Antibody Fv variants against Metallosphaera MscS

This site asks a binder to cover nonpolar side chains on strands and loops while also satisfying the serines, backbone groups and basic residues among them. Burying the first kind is generally useful, but burying the rest without a polar partner carries a cost. The target is the mechanosensitive ion channel protein MscS from Metallosphaera, possibly a single domain of it.

Target sequence: MFEVLLGVQTDPQRIRDIFKDMVNVLEGICSPVRIGASFLCSPSPSSLITVYLAEQEMRPMYLAFRIKSKDSQDIVNFSEKINLKLKDYGVHPTLINSDSTSL

Starting Fv: VH: QVQLQQSGPRLVRPSQTLSLTCAISGDSISSELAIWSWIRQSPSRGLEWLGRTLYDDEWINEYAVSVKSRITVNPDTSRNQFTLQLNSVTPEDTALYYCARDDLQTTDGGFDYWGQGTLVTVSS VL: QSALTQPASVSGSPGQSITISCTGTSSNIGNYNFLTWYQQHPDKAPKVLLYYVSRRASGVSSRFSGSKSGNTASLTISGLQAEDQADYHCSSDDEDDGIVFGGGTKLTVL

Structure prediction before any mutation:
């Protein structure tokens, strides 16, 4: 199972506005459902996207897109589609490293 | 073919815990594409979603506000089933209880498979 | 007290079209597309008809169609048939309350 975590860091109100518009952000990619404070969708039978607001003490809030797939090409494809859609919102996602690697 | 088979008592006394089981065949409870719910139906309140469980690297639960303080939904991967526990029941919990699946690939938040239903009466 | 409001009953004659409304708020219908319609015959579990406002579930006739405008979703059944006599439920996923249902609509085919 391959996985990537993408984050959008900008003004907190902007992040909340984009999060509320997630049905449109993911248009052409998948149809999200709401699970608690997150959106989930499956853009292919082997893939899952989870979207949430990451709020932590000592860190700026960010909008998180977690992409999981059995196919590593899906990680690339869906990351690119999400990035293109986020350009319409004037933002750009960056890779969030969940491991202990240097940044 | 996915099938959901329900079991559990049909009569429960007030203040006790209602416990129901939903056994799954034709799918895995830990499928990351599936969301497993309990829903009940009564003449006075209609259909009422109670709670759900799903697996996404860990088990995630969500419960309806109306029952959040009294409900637990538990997955059991070894038996490929999930359970409902509803504590401190009253006669207002009398209803026809269903388990159901939502698959992120087929219905995107709609319930495509339902158990056969269990009519539970809460009475002294 | 259902979070989504449906008419208690509607009726129509064979061959007619009917529409069932489902009205909520911006938090469950207006801002999102998590709107699902179920058909329920007596003594049966509900059966999904439409999901994501307008997408038909597998095997569902094209006579069933859905739309929404503002905080109101609509199920339209064209070419009404005797077998369409059933209860119809809408549901959505609310920002705060999770999955919510309408009170249900009894459709009578005259």
């Amino acid at each position: 199972m391959f996985e990537v975590l993408l984050g959008v860091q900008t003004d907190p109100q902007r992040i909340r506005d984009i999060f509320k518009d997630m049905v449109n952000v993911l248009e052409g990619i998948c149809s999200p459902v709401r699970i608690g404070a997150s959106f989930l969708c499956s853009p292919s039978p082997s893939s899952l996207i989870t979207v949430y607001l990451a709020e932590q003490e000592m860190r700026p809030m960010y909008l998180a897109f977690r992409i999981k797939s059995k196919d590593s090409q899906d990680i690339v494809n869906f990351s690119e589609k999400i990035n293109l859609k986020l350009k319409d919102y004037g933002v750009h996602p960056t890779l969030i490293n969940s491991d202990s690697t240097s940044l | 073919q996915v099938q959901l088979q329900q079991s559990g008592p049909r009569l429960v006394r007030p203040s006790q815990t209602l416990s129901l089981t939903c056994a799954i065949s034709g799918d895995s409870i830990s499928s990351e594409l599936a969301i497993w719910s309990w829903i009940r139906q009564s003449p006075s309140r209609g259909l009422e979603w109670l709670g759900r469980t799903l697996y996404d690297d860990e088990w995630i639960n969500e419960y309806a506000v109306s029952v959040k303080s009294r409900i637990t939904v538990n997955p059991d991967t070894s038996r490929n089933q999930f359970t409902l526990q509803l504590n401190s029941v009253t006669p207002e919990d009398t209803a026809l209880y269903y388990c159901a699946r939502d698959d992120l690939q087929t219905t995107d938040g709609g319930f495509d498979y339902w158990g056969q239903g269990t009519l539970v009466t809460v009475s002294s | 007290q259902s979070a989504l409001t449906q008419p208690a009953s509607v009726s129509g004659s064979p061959g007619q079209s009917i529409t069932i409304s489902c009205t909520g708020t911006s938090s469950n219908i207006g801002n999102y597309n998590f709107l699902t319609w179920y058909q329920q015959h007596p003594d049966k579990a509900p059966k999904v008809l439409l999901y994501y406002v307008s997408r038909r579930a597998s095997g569902v006739s094209s006579r069933f169609s859905g739309s929404k405008s503002g905080n109101t979703a609509s199920l339209t059944i064209s070419g009404l048939q005797a077998e369409d006599q059933a209860d119809y439920h809408c549901s959505s996923d609310d920002e705060d309350d999770g999955i919510v249902f309408g009170g249900g609509t009894k459709l009578t085919v005259l």

Nothing here is measured in a lab: the structures are predicted, and each effect is judged by calculation from them. H: and L: mark the binder's heavy and light chains, and unprefixed residues belong to the target. Numbering is sequential along each chain, not by an antibody scheme. Each step modifies the incumbent, the best design so far.

1. H:D57→S with L:F34→E leaves the calculation indifferent. In CDR-H2, serine trades salt bridges to R66 and K68 for a hydrogen bond to K68, but escapes the like charge of E3. In CDR-L1, glutamate keeps V23 and F39 while giving up the ring's contacts with P32, V33 and R34. Gains and losses may cancel, and the starting design stays.

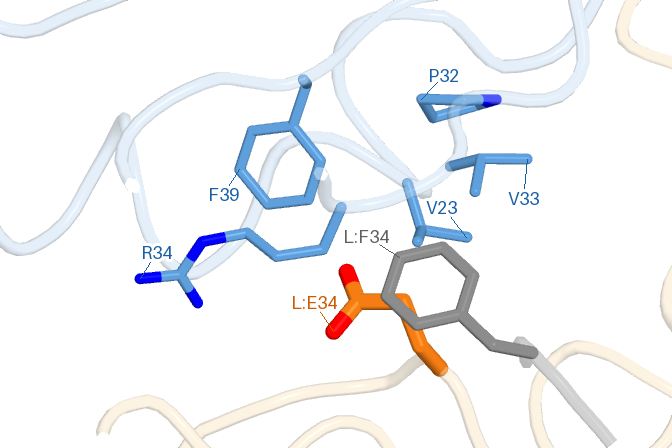
L:F34→E beside V23, P32, V33, R34 and F39, with the old side chain gray, the new one orange and target residues blue. Only one of the repeated predictions is pictured each time, with dashes for its possible hydrogen bonds; a bond that most other predictions lack is treated as absent in the text.

2. L:R55→Y with L:D93→G is strongly disfavored by the calculation. In the incumbent, the CDR-L2 arginine hydrogen-bonds to S31 and the CDR-L3 aspartate rests against R34. The variant cannot be placed reliably, so its contacts offer no explanation.

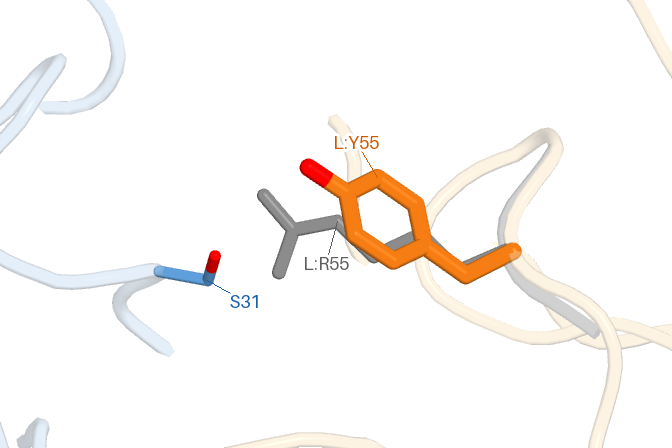
L:R55→Y near S31, with the variant laid onto the earlier design's pose.

3. L:Y52→R with L:D93→E is disfavored. The CDR-L2 tyrosine lies against S31, whereas arginine finds no stable partner, and neighboring L:R55 loses its hydrogen bond to S31. The longer acid at L:93 contacts V33 instead of R34. Uncovering S31 may be the cost, though neither replacement is tested alone.

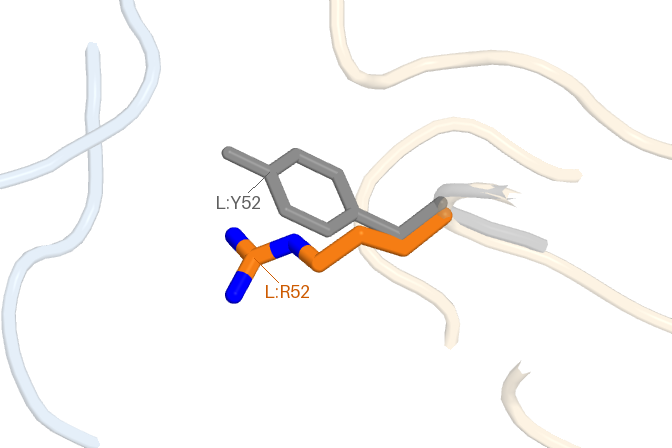
L:Y52→R, with the old binder laid onto the new pose.

4. For L:Y52→H with L:R55→T, the calculation shows no clear preference. Histidine keeps the S31 contact and reaches V23, while threonine drops the arginine's hydrogen bond. That bond therefore seems dispensable, at least with a ring at L:52. Neither replacement is kept.

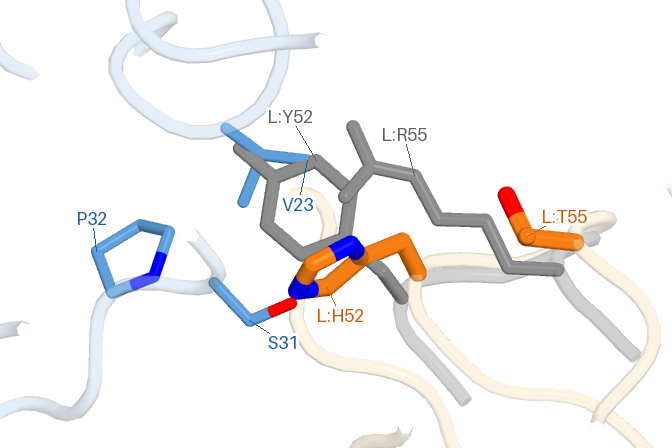
L:Y52→H and L:R55→T near V23, S31 and P32, with the old binder laid onto the new pose.

5. H:Q105→F with L:F34→E is favored and becomes the incumbent. In CDR-H3, phenylalanine gives up the glutamine's hydrogen bonds to S42 and lies along S42, P43, S44 and P45, while H:L104 gains a backbone-to-backbone hydrogen bond with S42. L:E34 again covers less than the ring it replaces. A broad aromatic face plausibly suits this proline-rich loop, although the gain belongs to the pair.

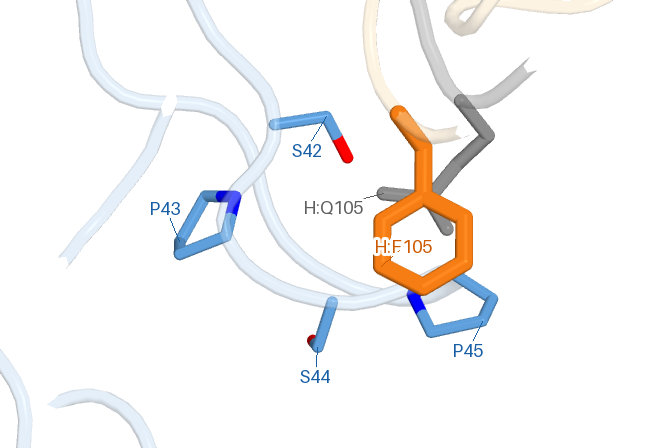
H:Q105→F beside S42, P43, S44 and P45.

6. H:F105→Q with L:R55→K is disfavored by the calculation. Glutamine recovers a hydrogen bond to S42 but leaves P43, and the H:L104 backbone bond disappears. Arginine and lysine at L:55 both only graze the target, so losing the ring is the likelier cause.

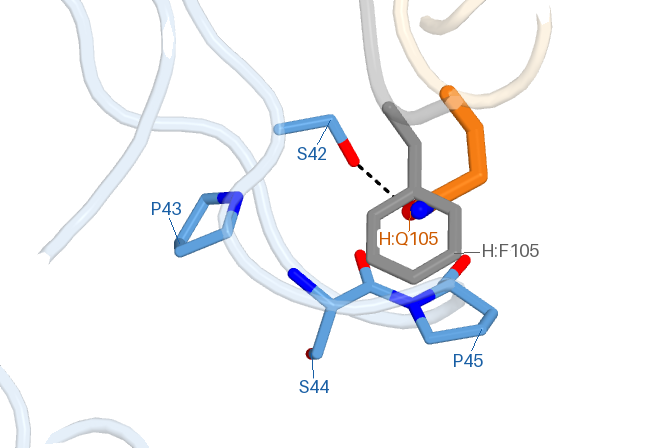
H:F105→Q beside S42, P43, S44 and P45.

7. On its own, L:E95→D is disfavored. The CDR-L3 glutamate only brushes K20 and R34, whereas aspartate forms salt bridges with both. Meanwhile H:L104 loses its backbone bond, H:I35 leaves V33 and L:Y32 leaves K20. Charges must shed water to pair, so the new bridges may not repay these shifts.

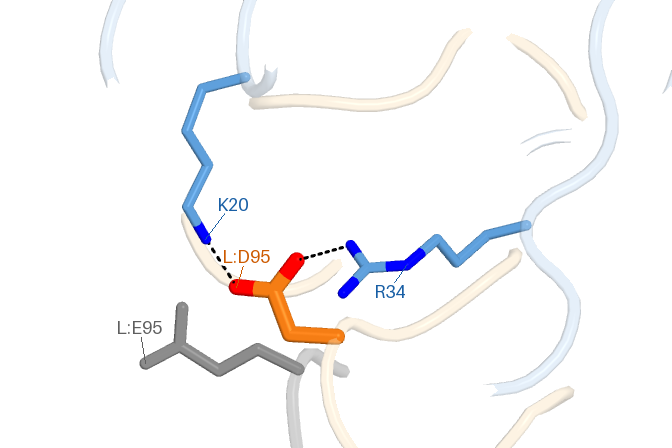
L:E95→D near K20 and R34.

8. L:Y32→F, also made alone, is strongly disfavored. Without its hydroxyl, this CDR-L1 ring contacts R34 and F39 instead of K20, and other binder residues lose contacts with P45, V33 and V23. The tyrosine hydrogen-bonds to R34 in the starting design, which suggests that its polar tip helps seat the loop. The contacts do not fully explain so large a penalty.

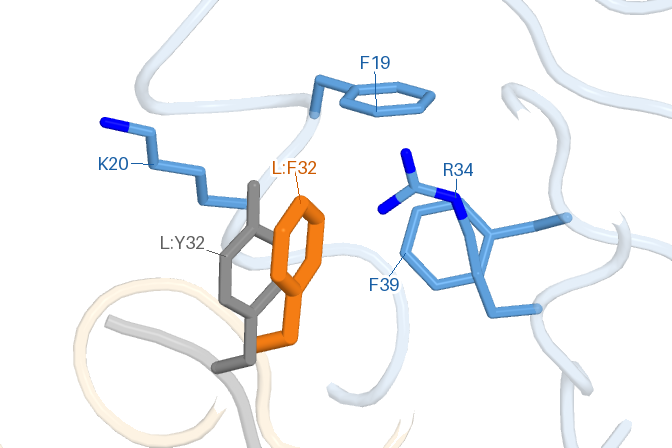
L:Y32→F among F19, K20, R34 and F39.

9. H:I29→V with L:L35→V is favored, and both carry forward. Neither position, in CDR-H1 or CDR-L1, holds a steady target contact before or after. L:Y32 regains F39 and L:R55 settles against E27, while L:E34 leaves V23. Smaller side chains may adjust how the loops sit, but the cause is unclear.

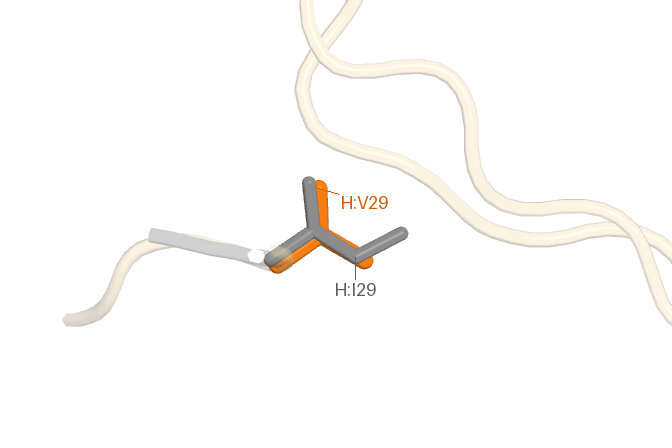
A close-up of H:I29→V.

10. H:L33→Y with H:L104→T comes out about level, so the incumbent stands. Tyrosine loses the leucine's contact with P45 and merely skims S42. Threonine keeps V33 and the S42 backbone bond, exchanges L40 for C41, and adds hydrogen bonds to the backbones of S31 and S42. These may offset the lost nonpolar contact.

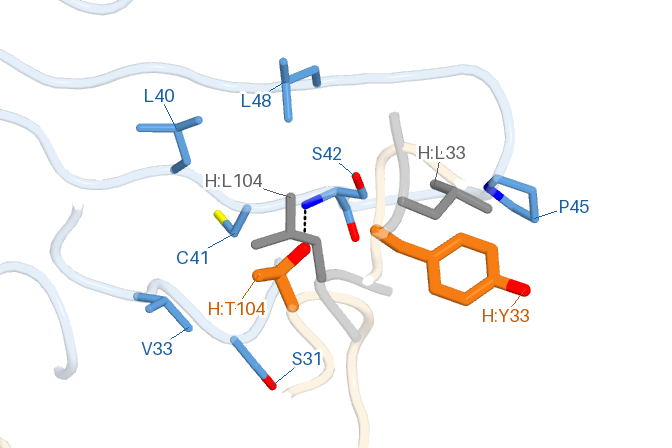
H:L104→T and H:L33→Y with S31, V33, L40, C41, S42 and P45.

11. H:F105→I with L:N31→S is disfavored by the calculation. Isoleucine holds S42, S44 and P45 but misses P43, and serine sits closer against K20 than asparagine does. L:D93 also loses a hydrogen bond to the R34 backbone, though L:E95 gains a salt bridge to K20. If H:105 is responsible, a flat ring matters beyond hydrophobicity alone.

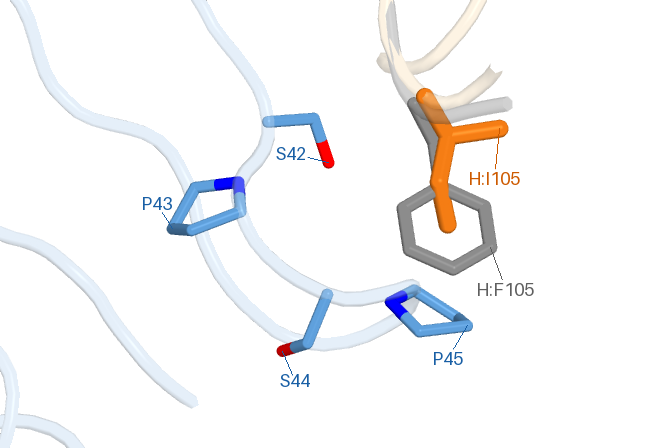
H:F105→I beside S42, P43, S44 and P45.

12. Together, H:F105→S and L:Y32→E are strongly disfavored. Serine scarcely reaches S42 and abandons the rest of that loop. Glutamate forms a salt bridge with R34 in place of the tyrosine's hydrogen bond, but loses K20 and F39. An ion pair apparently cannot make up for removing both aromatic surfaces.

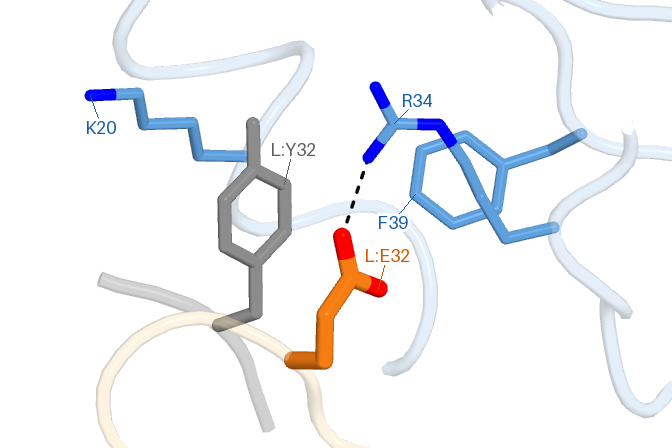
L:Y32→E near K20, R34 and F39.

13. With H:D102→I and L:E95→W, the ranking is essentially unchanged, and neither is retained. Both side chains at H:102 in CDR-H3 only graze V33. Tryptophan spreads over F19, R34 and A37, where glutamate hardly engages, but L:N33 loses a hydrogen bond to D21, and the H:I35 and L:R55 contacts with V33 and E27 lapse. The added surface may simply balance those losses.

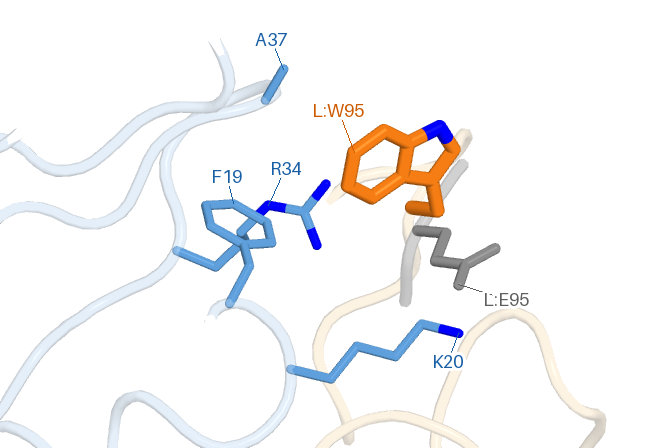
L:E95→W among F19, K20, R34 and A37.

14. H:D57→L with L:Y32→F is heavily disfavored. Leucine forfeits the salt bridges to R66 and K68. Phenylalanine touches R34 without hydrogen-bonding to it and loses K20 and F39. Given step 8, the missing hydroxyl could suffice, so the cost of the leucine remains uncertain.

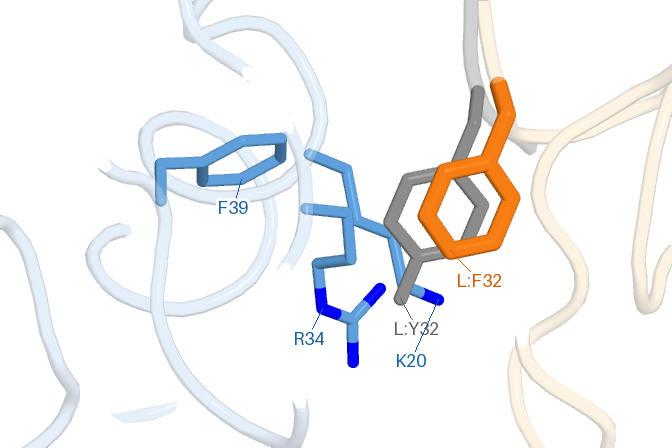
L:Y32→F near K20, R34 and F39.

15. The single replacement H:D108→P is favored by the calculation and is kept. The CDR-H3 aspartate has no stable target partner, whereas proline rests on S31. H:E32 regains its salt bridge to K68 and H:D56 its hydrogen bond to T50, although the H:L104 backbone bond goes and H:D57 again nears E3. Proline may help by stiffening the loop or by removing a charge that the target does not pair.

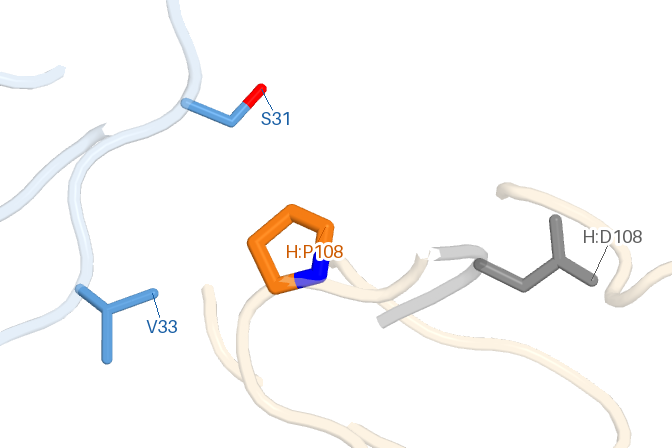
H:D108→P near S31 and V33, with the old binder laid onto the new pose.

The best design overall carries H:I29→V, H:Q105→F, H:D108→P, L:F34→E and L:L35→V. The calculation favors it greatly over the start, and its predicted interface is confident.

Final Fv: VH: QVQLQQSGPRLVRPSQTLSLTCAISGDSVSSELAIWSWIRQSPSRGLEWLGRTLYDDEWINEYAVSVKSRITVNPDTSRNQFTLQLNSVTPEDTALYYCARDDLFTTPGGFDYWGQGTLVTVSS VL: QSALTQPASVSGSPGQSITISCTGTSSNIGNYNEVTWYQQHPDKAPKVLLYYVSRRASGVSSRFSGSKSGNTASLTISGLQAEDQADYHCSSDDEDDGIVFGGGTKLTVL

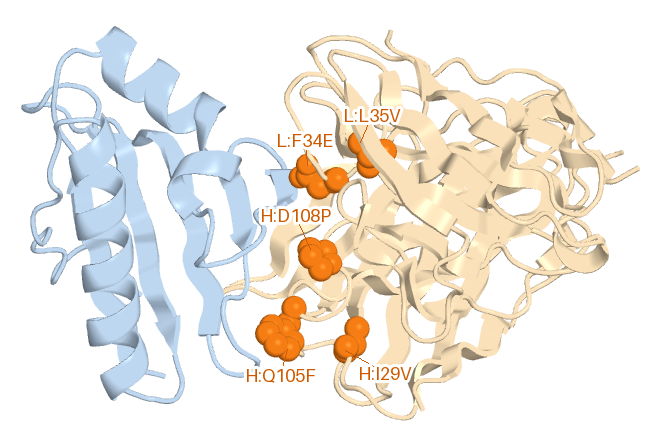
The whole final complex, with the target pale blue, the binder pale orange and side chains that differ from the start as orange spheres.

For this target, the predictions favor tyrosine at L:32, with its ring on F39 and its hydroxyl available to R34, and proline at H:108 against S31. Single replacements support both choices. They also favor designs with phenylalanine at H:105 along the S42–P45 loop and with valines at H:29 and L:35, although that evidence comes from pairs.

Around these, the favored model places acids at H:32, H:56 and H:57 toward the basic R66/K68 patch, and nonpolar side chains at H:33, H:35, H:54 and H:104 over P45, I35, V33 and L40. H:R52 and L:E34 hydrogen-bond to the R34 backbone, and a ring at L:52 covers S31 and P32. Several of these positions are never varied, so their roles rest on modelled contacts alone.

The predictions argue against removing the L:32 hydroxyl and, less directly, against shrinking H:105 or disturbing L:D93. They also give no reason to add contacts for their own sake: neither new salt bridges nor a larger ring at L:95 accompanies better predicted binding when contacts elsewhere give way.